Sequence changes in a minibinder against a putative P-loop ATPase from Amycolatopsis

Target sequence: MDMAPFGDQWPGTDMVGDFGLRVTPTDSVTITRVVIESFGYLHEDSKPLTSSSSHLVIDVRNLFRDPHVTPALRYSTGRDDAVRANVLDQVGALEFVRAQAAAIAALVPAATPNVVTVAVGCAGGRHRSVVIAEALALLLAGDGIDAEVYHRDIRRPVVQR

Starting binder: GPKYYVLELLFPKGEKVPVYMPASKIKNKKDLKKMALEAAKVIIKRYVPNPKEAKEIFEEAKKQVKAL

This is the structural model for those sequences.
Amino acid sequence: MDMAPFGDQWPGTDMVGDFGLRVTPTDSVTITRVVIESFGYLHEDSKPLTSSSSHLVIDVRNLFRDPHVTPALRYSTGRDDAVRANVLDQVGALEFVRAQAAAIAALVPAATPNVVTVAVGCAGGRHRSVVIAEALALLLAGDGIDAEVYHRDIRRPVVQR
Amino acid sequence: GPKYYVLELLFPKGEKVPVYMPASKIKNKKDLKKMALEAAKVIIKRYVPNPKEAKEIFEEAKKQVKAL
Repeated sequence: MDMAPFGDQWPGTDMVGDFGLRVTPTDSVTITRVVIESFGYLHEDSKPLTSSSSHLVIDVRNLFRDPHVTPALRYSTGRDDAVRANVLDQVGALEFVRAQAAAIAALVPAATPNVVTVAVGCAGGRHRSVVIAEALALLLAGDGIDAEVYHRDIRRPVVQR
Repeated sequence: GPKYYVLELLFPKGEKVPVYMPASKIKNKKDLKKMALEAAKVIIKRYVPNPKEAKEIFEEAKKQVKAL
């Protein structure tokens, strides 16, 4: 009687302040079919993984209120519940994410054997693009589509505006 | 044998970053360690903005990869 977890937080593992690395073998029945990278347009001096080969680029710089303008959220990230709620509770945000996930899902059989690549950009790459990228991966997982998420700029310094 | 190796990076604030490495490209432990280290380098540089901290984390990653 397991329900798919709704509203589950990402594991906030307090790994005693330590970095961890492990490698395990797997015969996983899910193969990564989608790669999603979040980034900030204000950090265009780096070589992004997905910018030259993305099948879909989602630019939300001028969409949805920027959590950065709210001092309480400025130095948080899109992995924090308050930021996630701030972005996803806005008018049209969940509907937009659902529509984008459906578009990505439609690309999976069309791209086979290639991986579908998606880039999600906001201004700083810390809030909106992070929230949206993770929401897309969650929706795709619900459809049985394995997606890897990379947050290019989540740990870069907050850009003064 | 396995179809994949999953490299899992756990950052202090709880970010878990998995990278799937195809086993068909990994014929021995030397291949595994090389591929894991290259993936770790890329991911650490993306997720750790302070270059000094990124270097420290990468040195720890090298130690942990050697222990594989």

All structures and binding effects here were computed rather than measured, and may be mistaken.

(1) E60D and Q64N shortened two side chains in the binder's second helix. Glu60 had rested on target Phe19, while Gln64 touched target Leu21 and hydrogen-bonded to the backbone of both. The pair was likely a setback for binding, and no reliable pose emerged. The shorter side chains may have fallen short of the target.

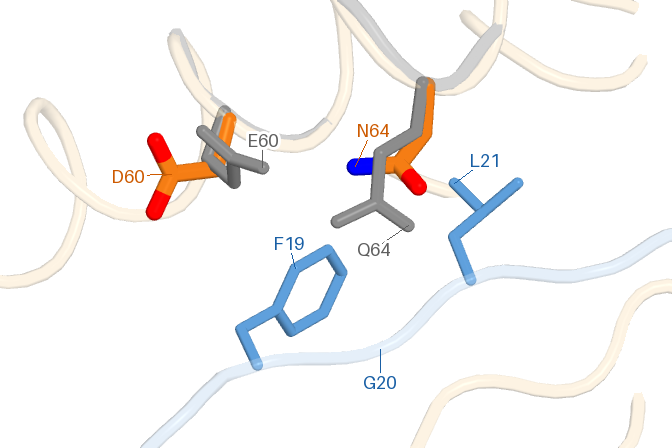
Q64N and E60D near target Phe19, Gly20 and Leu21, with the mutant laid onto the earlier pose (old side chains gray, new ones orange, target residues blue). In every panel, a dashed line is a polar contact in that particular model; the discussion ignores those that don't recur across predictions.

(2) Binder Ala36, in the first helix, only grazed target Val23. Introducing A36F gave a decline in predicted binding and left the pose uncertain. A phenyl ring perhaps needed more room than this site offered.

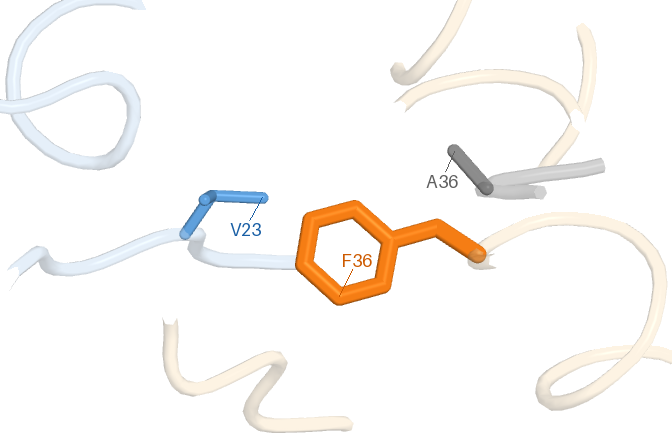
A36F beside target Val23.

(3) E15D and V19T altered second-strand binder residues with no steady target contact, and A61E replaced an alanine lying against target Phe19. This mutant's predicted binding was weaker than the baseline's, with no dependable pose. A carboxylate against the aromatic ring was a plausible cause, though it was not tested alone.

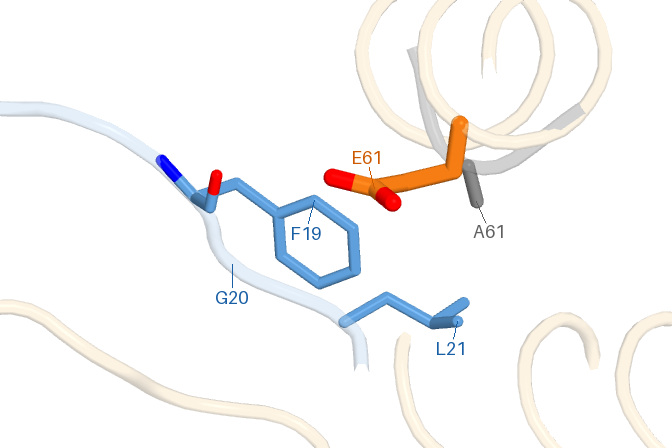
A61E near target Phe19, Gly20 and Leu21, with the mutant laid onto the earlier pose.

(4) Y4N changed a first-strand binder residue whose backbone paired with target Thr26, and R46Y a first-helix residue that brushed target Glu37 and Leu49. Together they were likely a wash. The mutant could not be placed with confidence, so its contacts offered no explanation, and the baseline was retained.

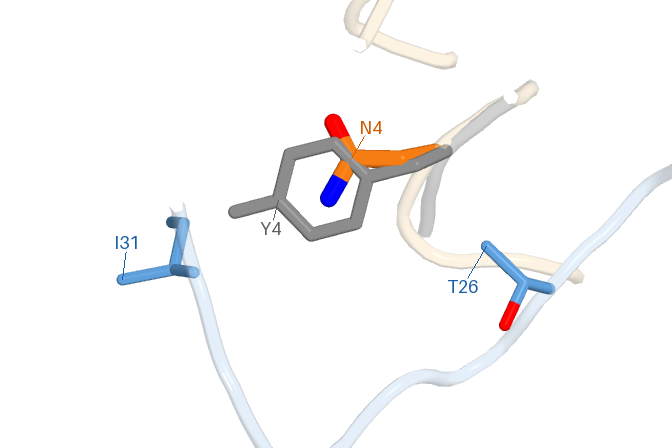
Y4N near target Thr26 and Ile31, with the mutant laid onto the earlier pose.

(5) Binder Ala39 and Val42, in the first helix, had no steady target contact. Introducing A39N and V42K improved predicted binding, and both were carried forward. Neither new residue engaged the target steadily. Binder Gln64 gained contact with target Gly20, while binder Leu7 and Met21 left target Val23. These shifts did not clearly explain the gain.

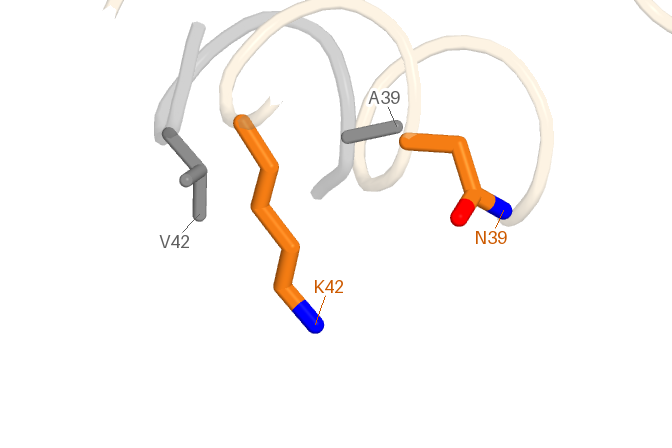
V42K and A39N, with no target residue close enough to be drawn.

(6) P2L replaced a binder loop residue resting on target Pro25, and Q64E the glutamine hydrogen-bonded to the backbone of target Phe19 and Leu21. Binding was computed to be weaker than the baseline's, and the pose was unresolved. Glutamate cannot donate hydrogen bonds as an amide does, which may have mattered, although P2L could also have contributed.

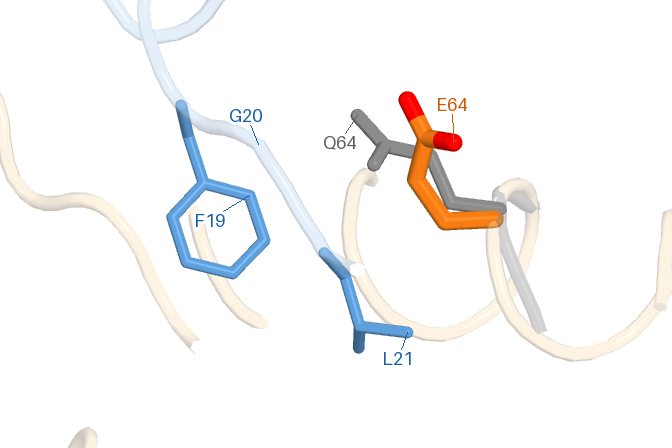
Q64E near target Phe19, Gly20 and Leu21, with the mutant laid onto the earlier pose.

(7) V6A, K30E and I57V were combined. Binder Val6 had paired with the backbone of target Thr24 and touched Thr26, binder Lys30 had no steady partner, and binder Ile57 lay on target Phe19. The set was likely an improvement and became the baseline. Ala6 kept the backbone bond but lost target Thr26, Glu30 made no steady contact, and Val57 reached target Met15 as well as Phe19. Binder Pro12 also met Met15. This extra nonpolar packing may have helped, but no single change could be credited.

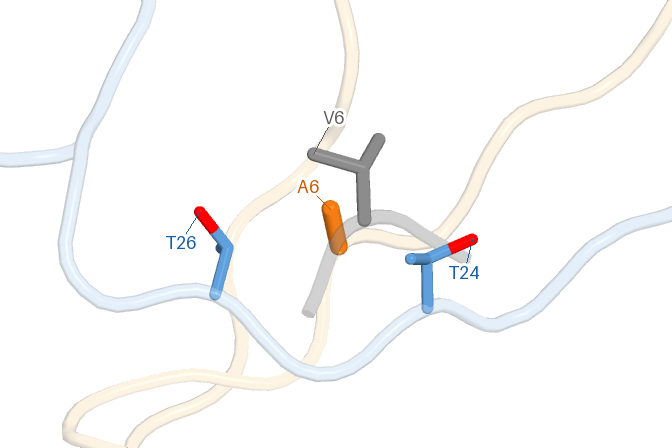
V6A beside target Thr24 and Thr26.

(8) In the binder's first helix, Leu32 sat against target Val23 and Ala40 lightly touched target Leu21. Introducing L32K and A40Y brought a steep decline in predicted binding, with no credible pose. Either a charge or a bulky ring could have disrupted this hydrophobic patch.

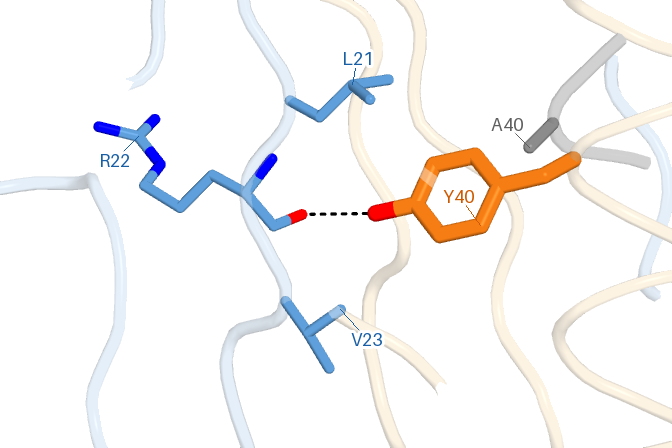
A40Y near target Leu21, Arg22 and Val23.

(9) P12L, E53Y and Q64M were made together. Binder Pro12 had contacted target Met15 and Asp18, binder Glu53 had grazed Met15, and binder Gln64 had lain along target Phe19 to Leu21. Predicted binding was far weaker than the baseline's, and the pose was indeterminate. Methionine could not supply the glutamine's hydrogen bonds, and the loop may have missed proline's rigidity.

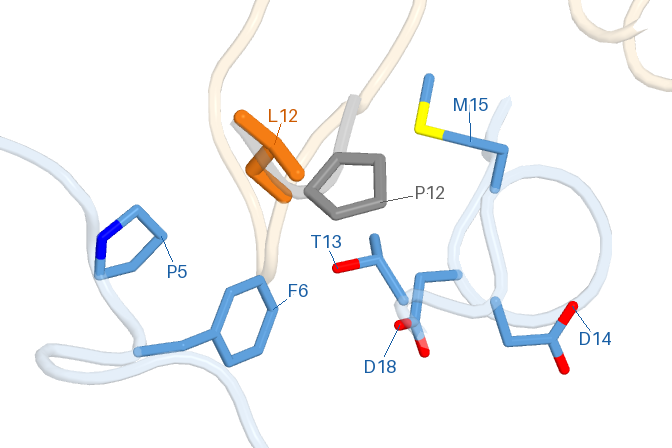
P12L near target Phe6, Met15 and Asp18, with the mutant laid onto the earlier pose.

(10) R46L replaced a binder arginine that, in this baseline, touched target Ser53 and hydrogen-bonded to Thr117. It was likely a major setback. The pose shifted and Leu46 found no steady partner. The binder lost contacts with target Thr30, Pro113 and Val115, and its Lys16 came near the like-charged target Arg22. A polar anchor had apparently been removed with nothing to replace it.

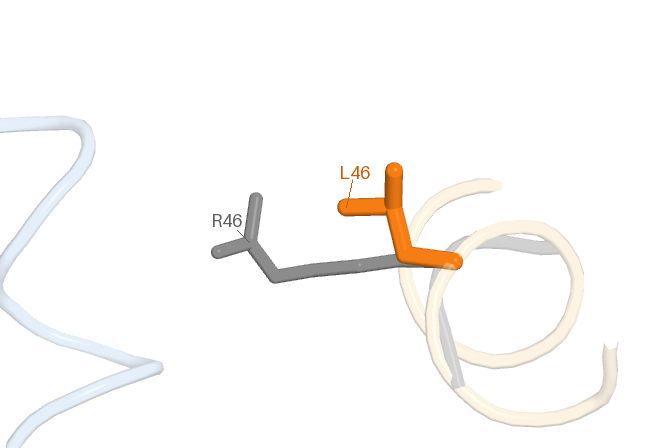
R46L with the old binder laid onto the new pose, and no target residue close enough to be drawn.

(11) Binder Val57, in the second helix, contacted target Met15 and Phe19. Introducing V57L improved predicted binding, and it was kept. Leu57 held both contacts, and binder Glu53 replaced Pro12 against Met15. Leucine may have filled the site better, and it generally suits helices better than valine does.

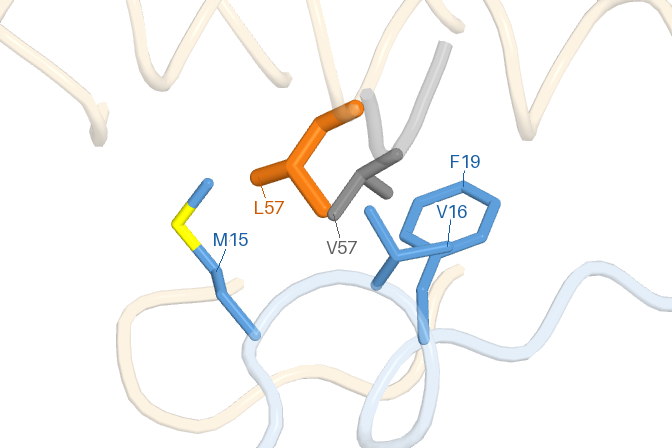
V57L near target Met15, Val16 and Phe19.

(12) K45P was paired with R46L near the end of the binder's first helix. Lys45 had skimmed target Leu49, Ser52 and Ser53, while Arg46 touched target Ser53 and Thr117 and hydrogen-bonded to Ser54. Predicted binding was stronger than the baseline's, and both changes were adopted. In a shifted pose, Leu46 settled on target Ala135, Leu138 and Leu139, its backbone hydrogen-bonding to target Arg98. Pro45 only brushed target Leu94 and Arg98, and binder Lys41 reached target Asp81. Since R46L alone had fared badly on the preceding baseline, proline may have reshaped the helix end so that leucine could find a hydrophobic surface.

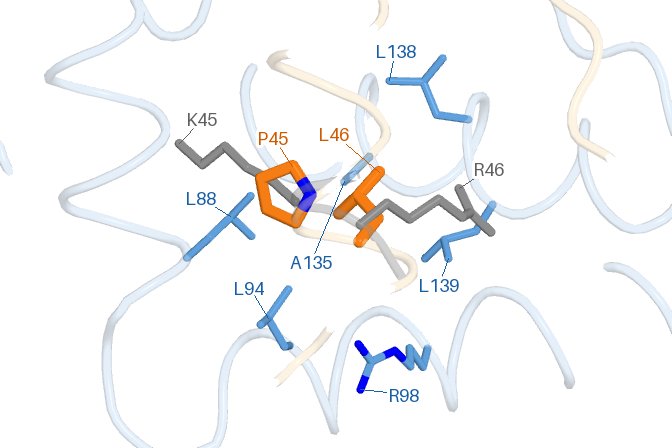
R46L and K45P near target Leu94, Arg98, Ala135, Leu138 and Leu139, with the old binder laid onto the new pose.

(13) L57E and V65A changed second-helix binder residues that lay on target Phe19 and Leu21, respectively. The pair was likely a setback. Glu57 still touched Phe19, but Ala65 had no steady contact, and binder Gln64 stopped packing against Leu21 as binder Leu68 moved onto it. Added charge and reduced nonpolar bulk could each have been responsible.

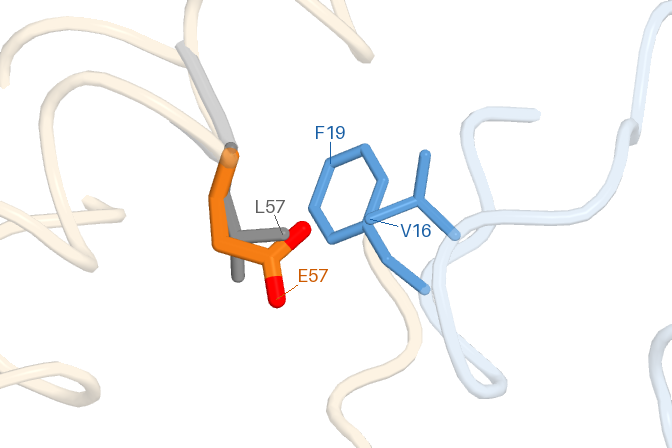
L57E near target Val16 and Phe19.

(14) In the binder's first strand, Tyr5 covered target Val23 and Pro25, while Glu8 touched target Phe6 and formed a salt bridge with Arg22. Introducing Y5A and E8F caused a large decline in predicted binding. Ala5 only grazed the target. Phe8 kept the backbone bond to Arg22 and reached target Trp10 and Thr24, which seemingly did not make up for the lost salt bridge and tyrosine packing.

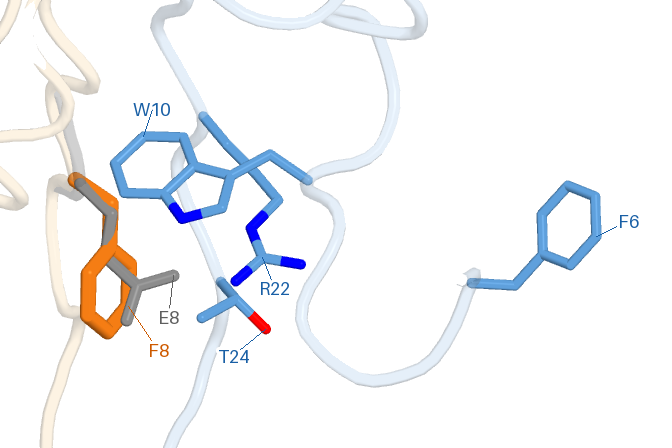
E8F among target Phe6, Trp10, Arg22 and Thr24.

(15) Y47E replaced a binder tyrosine that rested on target Leu139 and hydrogen-bonded to the backbone of Leu138, Leu139 and Gly142. The mutant's computed binding was much weaker than the baseline's. Glu47 made only glancing contact with target Arg98 and Leu139. The site probably needed both the ring's surface and the hydroxyl's ability to donate a hydrogen bond.

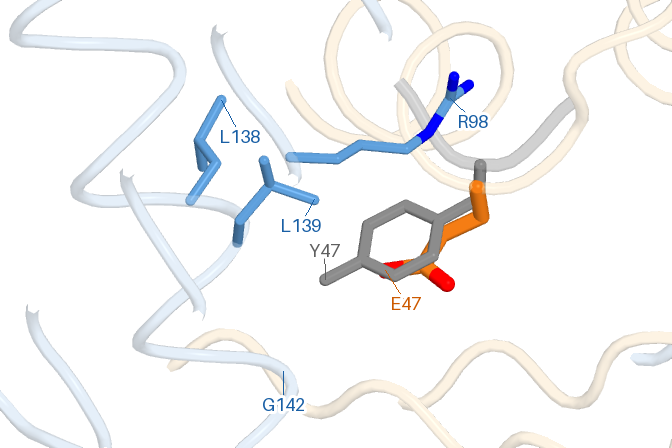
Y47E near target Arg98, Leu138, Leu139 and Gly142.

(16) Y20P changed a residue in the binder's second strand that lay against target Thr26 and Val29. It was likely a setback. Pro20 made no steady target contact, and besides removing the aromatic surface it may have distorted the strand.

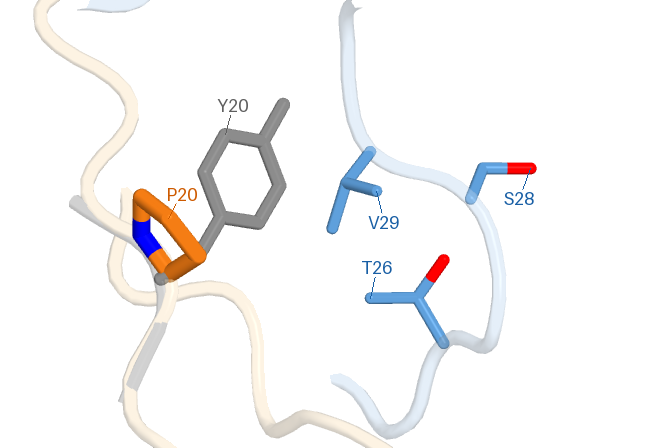
Y20P near target Thr26, Ser28 and Val29.

(17) Binder Leu10 contacted target Phe6 and Trp10 and paired with the backbone of Gly20, while binder Pro45 brushed target Leu94 and Arg98. Introducing L10Q and P45K sharply lowered predicted binding and left no trustworthy pose. Glutamine probably suited the aromatic patch poorly, and the reversion recreated the Lys45 and Leu46 pairing of mutant 10. The two effects could not be separated.

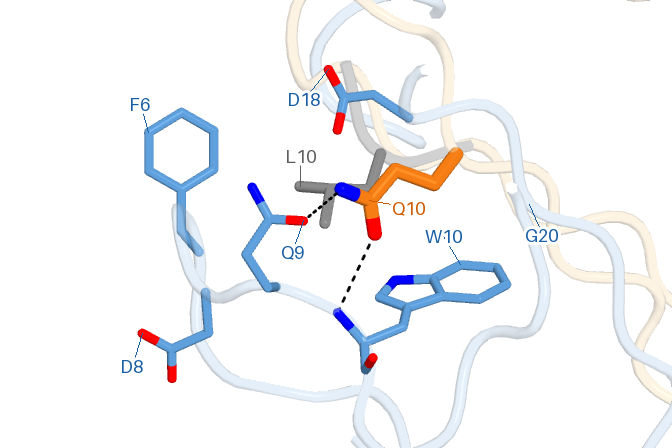
L10Q near target Phe6, Trp10 and Gly20.

The best design was mutant 12, which carried V6A, K30E, A39N, V42K, K45P, R46L and I57L relative to the start. Its predicted binding was far better, and its interface was modelled with confidence.

Final binder: GPKYYALELLFPKGEKVPVYMPASKIKNKEDLKKMALENAKKIIPLYVPNPKEAKELFEEAKKQVKAL

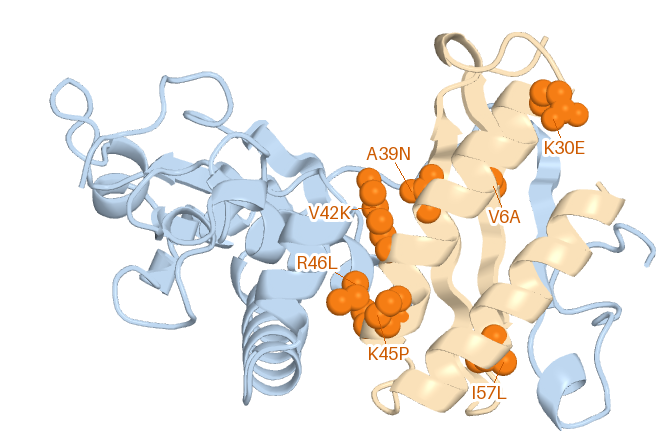
The final complex, with the target pale blue, the binder pale orange and side chains that differ from the start shown as orange spheres.

The predictions favored a binder whose first strand paired with the target backbone from Gly20 to Thr26. Alanine sufficed at binder position 6. The best design kept binder Tyr5 over target Val23 and Pro25, an acidic Glu8 opposite target Arg22, a nonpolar Leu10 against target Phe6 and Trp10, and an aromatic Tyr20 on target Thr26 and Val29. Target Phe19, Leu21 and Val23 were best served by nonpolar binder residues at 32, 57, 61 and 65, with leucine preferred at 57 and glutamine at 64 supplying hydrogen bonds. The target helix around Leu138 and Leu139 favored binder Tyr47, and Leu46 when Pro45 accompanied it.

The predictions argued against Leu46 without that proline, glutamate at binder position 47, proline at 20 and a bulky ring at 36. On weaker evidence from combined changes, they also disfavored replacing binder Gln64, enlarging Ala40, or placing charged or polar side chains against the target's hydrophobic patches.